Computed effects of mutations in a nanobody against the CutA protein

The target is the divalent-cation tolerance protein CutA from Gammaproteobacteria; the sequence used may be one domain of it. The binder is a nanobody (VHH), and residues are numbered sequentially along each chain.

Target sequence: MYQIVLCTCPSNEVANEIAEALVKQSIAACVNIISNVSSVYLWQGNIEKNVEVQLIIKSKAAIFKQLADTITQLHPYDVPEIIALDISKGNQDYLTWLDESIHTHD

The site on the target combines helix residues E13, V14 and E17, strand residues around Y41, W43 and E48 to E52, and a loop from H75 to V79. It is rich in acidic groups, with aromatic and greasy patches between them.

Starting nanobody sequence: QVQLQESGGGLVEAGGSLRLSCLGSGLTVGTISMGWFRQAPGKEREFVASIKKGTGRTNYADSVKGRFTISRDNAKNTVYLQMSSLKPEDTAVYYCAGLGPGGPSVWGQGTQVTVSS

Backbone model:
Amino acid sequence: MYQIVLCTCPSNEVANEIAEALVKQSIAACVNIISNVSSVYLWQGNIEKNVEVQLIIKSKAAIFKQLADTITQLHPYDVPEIIALDISKGNQDYLTWLDESIHTHD
Amino acid sequence: QVQLQESGGGLVEAGGSLRLSCLGSGLTVGTISMGWFRQAPGKEREFVASIKKGTGRTNYADSVKGRFTISRDNAKNTVYLQMSSLKPEDTAVYYCAGLGPGGPSVWGQGTQVTVSS
């Protein structure tokens, strides 16, 4: 099963480091980095807002545990946002390339 | 209610140094990843540096890498930000934060750093 994994980072430095590690280790085929994302959340009854960086990671369900472990090791947060969405359909040639780019280990 | 207290801010000339302190008064700083953020007038709060619980792994914003150093002294329950080669663009209110689930969630009140040219 092909997946998009969403991960939010506190800075471009963190985002680039994670993206490069995932691609170099063949855990992700491609990572999009979207800067200047406003994160809005509740803290002690108050709305908090911070600027963050969004990763969109193209990968596979079979390697999700290794992907999540790698992100957790590199990420500054105790519990980083790592959310997977299944890819229901895609361009076949693209999905073939995605599969070939990822090494699942035994 | 206040679990983190920043101190050490002030006025400093460009090229100078300051050390900020973040005292954990309601939490143990070694048990949570910690970070420094800053907010300049008219700008959104931005990440500066972090130190991960356990491993002590550090990360820095590109704008401060090589000039700032984050450290932790668990015996004093304090996180530090050593700032060197300060520039006018480093002028901001600096905040210490706990980096728990979902990101920064425990904030101090901030300390003003002003760098004169």

The starting nanobody meets this site with CDR2, CDR3 and part of its framework. Nothing here was tested at the bench: the structures are modelled, and each effect is called from how a structure prediction model scores the interface. Each round changes the baseline, the best design so far, and a mutation is carried forward only if it improves the prediction.

Round 1. G102L, in CDR3, gives a poorer predicted binder, so the baseline stands. G102 pairs backbone to backbone with the target's V79. In the model with leucine that pairing is gone, and the new side chain lies against W43 instead. Greasy contact with an aromatic ring is reasonable chemistry, but here it probably doesn't repay the lost hydrogen bond.

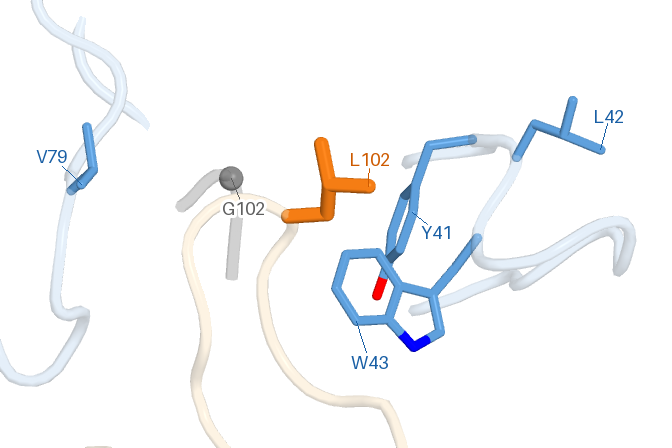
Close-up of G102L with target residues Y41, L42, W43 and V79; the old side chain is gray, the new one orange and the target blue. Dashes in these pictures mark polar contacts in a single prediction; only those that persist from model to model count as bonds in the text.

Round 2. With S105M, also in CDR3, computed binding goes down, and the baseline is kept. S105 rests against the target's W43 and hydrogen-bonds to it through its own backbone. M105 keeps the backbone bond but loses the side-chain contact. The longer, flexible methionine seems to suit this spot less well than the small serine.

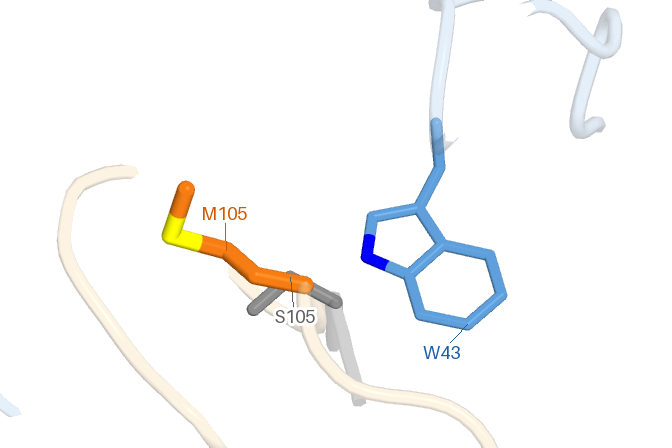
Close-up of S105M with target residue W43.

Round 3. G103R, one of the CDR3 glycines, is expected to be a stronger binder and becomes the new baseline. G103 only grazes the target's Y41 neighbor Y77. R103 lies against Y41 and forms salt bridges with E52 and E81, while the binder's E44 and W107 gain contacts with K49 and E48. A positive charge facing acidic residues is the likely reason for the gain.

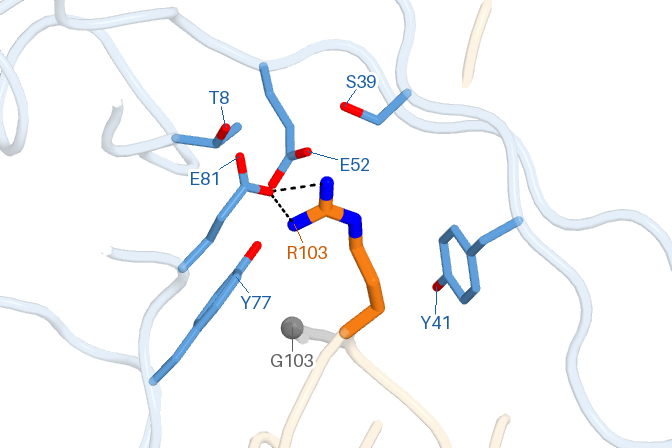
Close-up of G103R with target residues T8, S39, Y41, E52, Y77 and E81.

Round 4. S105M is modelled again, now alongside R103, and is again a predicted loss; the baseline does not change. This time M105 does touch W43 and also hydrogen-bonds to it through its backbone, whereas S105 in this baseline has only the side-chain contact. The contacts therefore look no worse, and they don't explain the result.

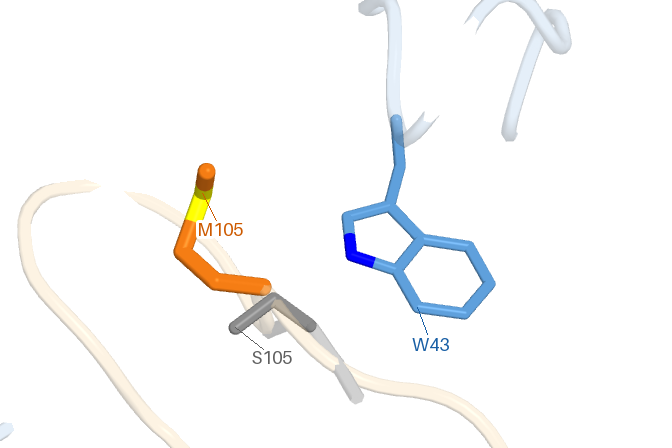
Close-up of S105M with target residue W43.

Round 5. T31S in CDR1 and K53S in CDR2 are made together. The pair is predicted to stabilize the complex, and both mutations are carried forward. Residue 31 has no steady contact with the target before or after. At 53, lysine lies against D78 without a modelled salt bridge, while serine hydrogen-bonds to it. That bond may help, but the two changes were not separated, so neither can be credited alone.

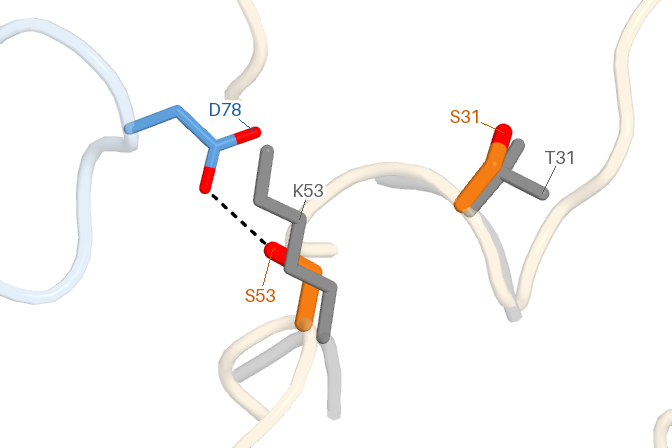
Close-up of K53S and T31S with target residue D78.

Round 6. V106I, near the end of CDR3, leaves computed binding about level, and the baseline keeps its valine. Both side chains rest against the target's W43. Isoleucine is only slightly larger and just as greasy, which probably explains why the prediction hardly moves.

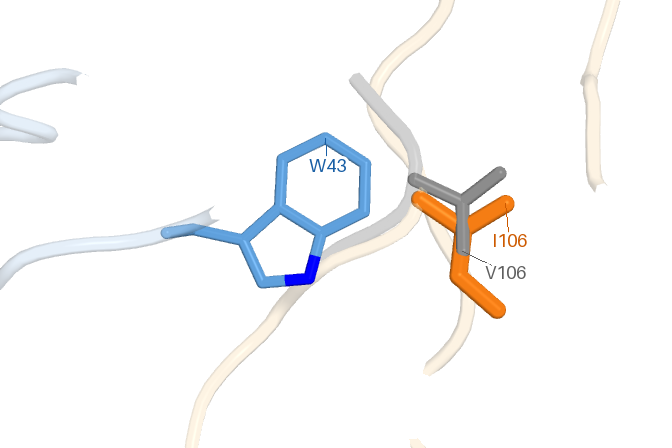
Close-up of V106I with target residue W43.

Round 7. P101A, in CDR3, is a better predicted binder and joins the baseline. Proline and alanine alike make only slight contact with the target's V79. Elsewhere the model even loses contacts: S53 no longer hydrogen-bonds to D78, and L99 no longer lies against P76. Nothing in the listed contacts accounts for the gain.

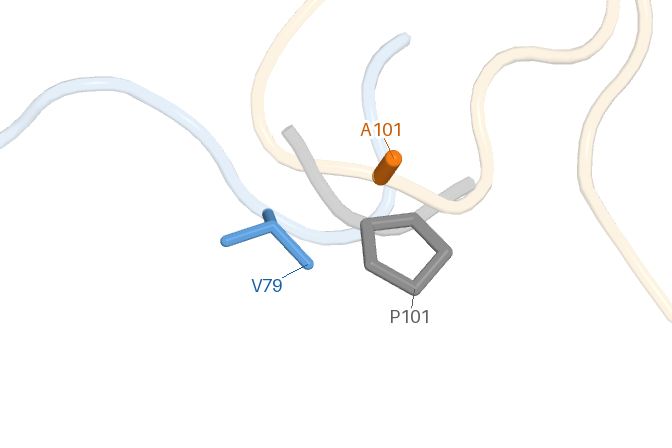
Close-up of P101A with target residue V79.

Round 8. G100Q, in the same loop, is predicted to be neutral, and the baseline remains as it was. Residue 100 brushes D78 and V79 with either side chain. The S53 hydrogen bond to D78 returns and R103 regains a salt bridge with E81, yet neither shifts the prediction. Glutamine appears to be tolerated here without adding anything.

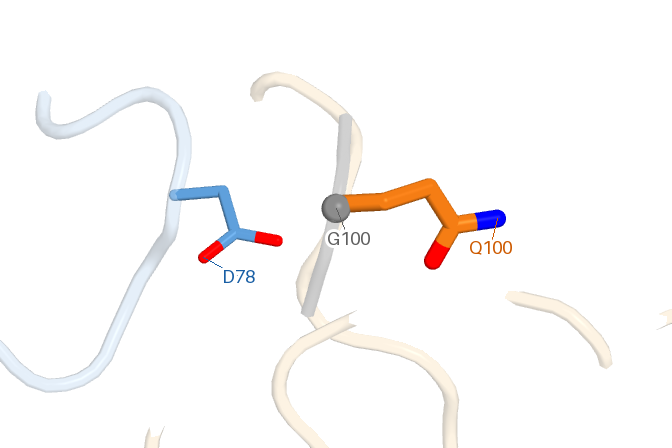
Close-up of G100Q with target residue D78.

Round 9. L99I, at the start of CDR3's contact with the target, is predicted to destabilize the complex by a large margin, so leucine stays. L99 lies against Y77 and pairs backbone to backbone with D78. I99 keeps the first contact but loses the pairing, and V106 and W107 both come away from W43. New contacts appear, including a backbone pairing between G102 and V79, but they don't compensate. The two side chains are equally greasy, so shape is the likelier cause.

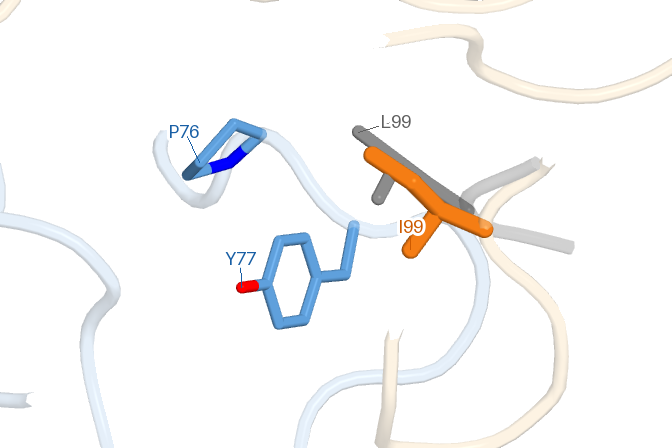
Close-up of L99I with target residues P76 and Y77.

Round 10. S50F, in CDR2, is expected to be a much weaker binder, and the baseline keeps its serine. S50 hardly meets the target's P76, whereas F50 lies squarely against it. S33, N59 and R103 also gain polar contacts, though N59 loses its own contact with P76. The interface looks richer but scores far lower, perhaps because the large ring is too bulky for this position.

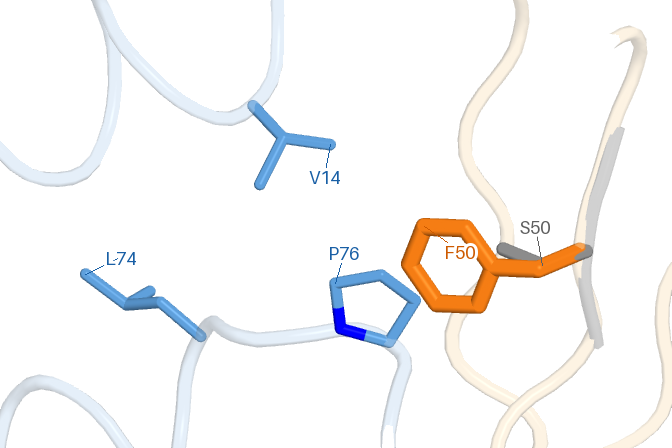
Close-up of S50F with target residues V14, L74 and P76.

Round 11. A101L, at the CDR3 position already changed from proline, is a poorer predicted binder, and alanine remains in the baseline. Leucine makes the firmer contact with V79 that alanine lacks. S33, S53 and G100 gain hydrogen bonds to the loop at P76 to V79 as well. The added contacts don't explain the loss; the bulk of leucine may.

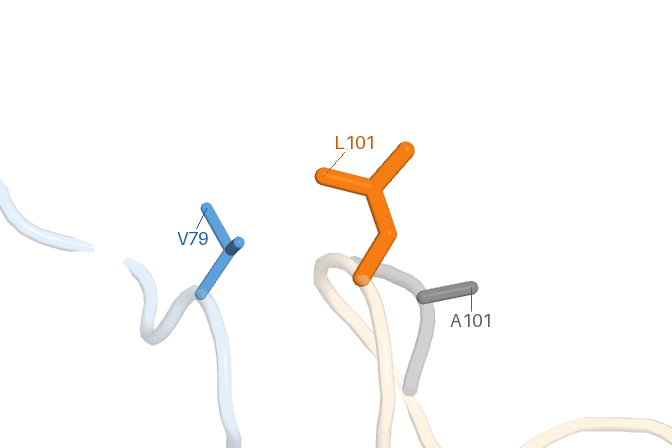
Close-up of A101L with target residue V79.

Round 12. K52R, in CDR2, brings no clear change in computed binding, and the baseline retains lysine. K52 uses its side chain to hydrogen-bond to the backbone of the target's T72 and H75. R52 does the same, and adds contact with P76 and a salt bridge with D78. Both residues are long and positively charged, which fits the similar result, but the extra salt bridge earns no visible benefit.

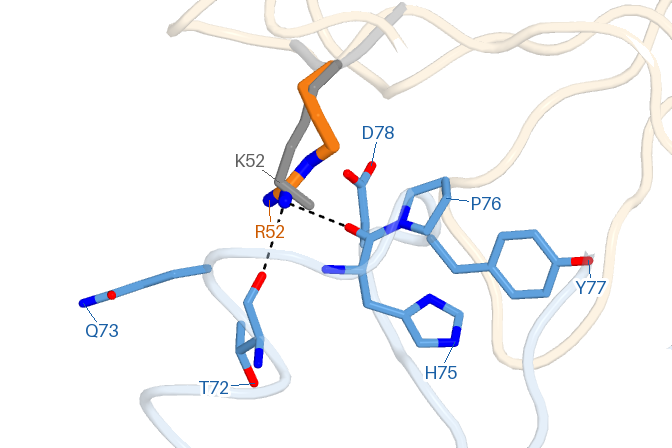
Close-up of K52R with target residues T72, Q73, H75, P76, Y77 and D78.

Round 13. G100R and S105H, both in CDR3, are made together. Computed binding goes down, and neither is kept. R100 gains backbone pairing with D78 and V79, and H105 still rests against W43. However, E44 loses its salt bridge and contact with K49, and V106 leaves W43. These losses may matter, but the model doesn't show which mutation causes them.

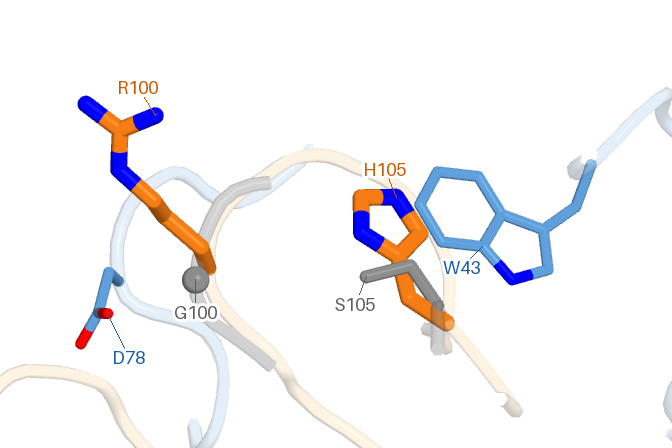
Close-up of G100R and S105H with target residues W43 and D78.

Round 14. S105E is roughly on a par with the baseline in predicted binding, and serine is retained. E105 rests against W43 as S105 does. Elsewhere the trade looks even: S53 gains a hydrogen bond to D78, while E44 loses its salt bridge with K49. Position 105 can thus accept a longer, charged side chain in the model, so length alone doesn't explain why methionine fares worse.

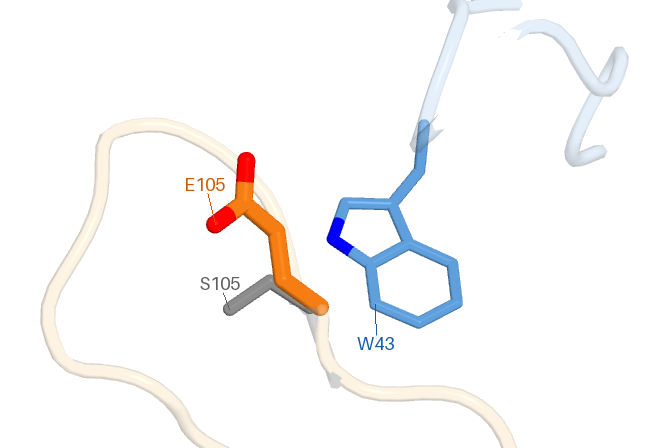
Close-up of S105E with target residue W43.

Round 15. I32L in CDR1 and A101G in CDR3 are made together. The pair makes no real difference to the prediction, and the baseline is unchanged. Residue 32 only skims D78, and residue 101 only skims V79, before and after. Small changes of side chain at the edge of the contact would be expected to matter little, although opposing effects could also cancel.

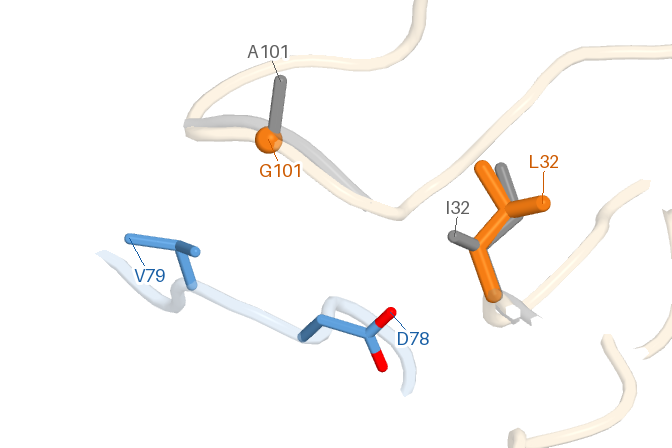
Close-up of I32L and A101G with target residues D78 and V79.

Round 16. R57M, in CDR2, leaves predicted affinity about the same, and the baseline keeps arginine. R57 forms a salt bridge with the target's E17. M57 gives that up and lies against L74 instead, while K65 gains contact with E13. Greasy contact seems to make up for the lost charge pairing.

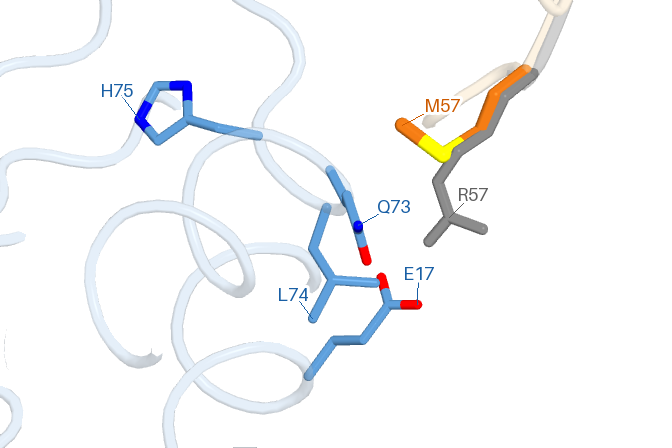
Close-up of R57M with target residues E17, Q73, L74 and H75.

Round 17. S53L and R57I, both in CDR2, are made together. The result is a weaker predicted binder, and the baseline stands. Residue 53 meets D78 only lightly either way. I57 loses the salt bridge with E17 and, unlike M57, finds no steady contact to replace it. That may explain the loss, but a greasy leucine near acidic D78 could also contribute.

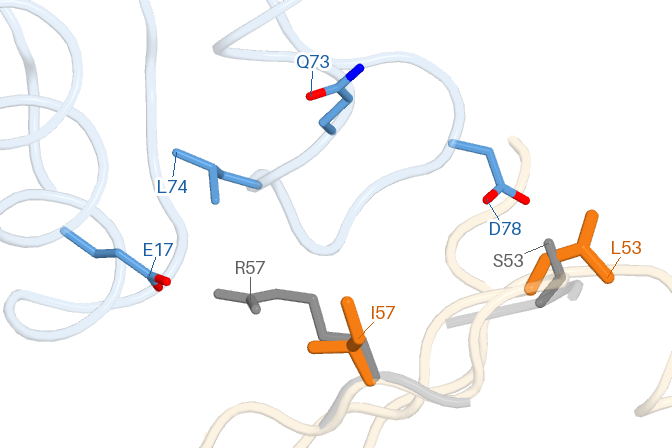
Close-up of R57I and S53L with target residues E17, Q73, L74 and D78.

The best design is the starting nanobody with T31S, K53S, P101A and G103R, and it is predicted to bind far better than the start.

Best nanobody sequence: QVQLQESGGGLVEAGGSLRLSCLGSGLTVGSISMGWFRQAPGKEREFVASIKSGTGRTNYADSVKGRFTISRDNAKNTVYLQMSSLKPEDTAVYYCAGLGAGRPSVWGQGTQVTVSS

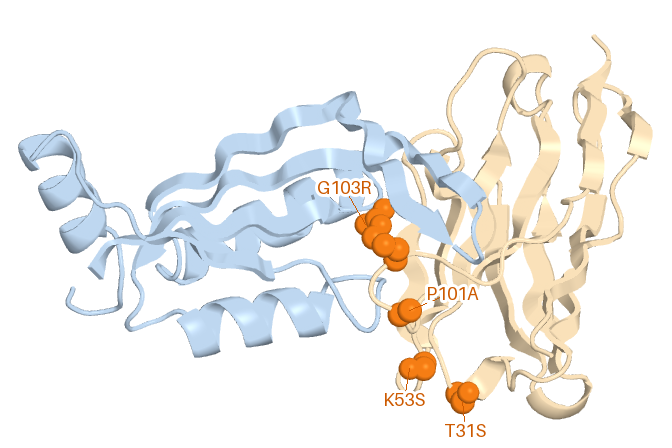
The whole final complex, with the target pale blue, the binder pale orange and the side chains that differ from the start shown as orange spheres.

What this target wants from a binder, as far as the predictions go, is positive charge over its acidic patches and a compact CDR3 against its strands and the 75 to 79 loop. The clearest case is position 103, where arginine reaches Y41 and E52. K52 holds the backbone of T72 and H75, and arginine serves equally well there. R45 and K65 form salt bridges with E48 and E13, but neither was varied, so their importance is inferred from contacts alone. At 57, arginine pairs with E17, yet methionine is an acceptable substitute; isoleucine is doubtful, having been tried only alongside S53L.

In CDR3, the predictions favor leucine at 99, where even isoleucine is costly, and a small residue at 101, where alanine beats both proline and leucine. Glycine is preferred to leucine at 102. Position 106 accepts valine or isoleucine against W43. At 105, serine and glutamate are comparable, methionine is worse, and histidine is unresolved because it came with G100R. Glutamine is tolerated at 100.

In CDR2, a small residue at 50 is strongly favored over phenylalanine. Serine at 53 looks suitable beside D78, though every change there came with another. The main thing to avoid is judging a mutation by added contacts alone: S50F and A101L both touch more of the target and are still predicted to bind less well.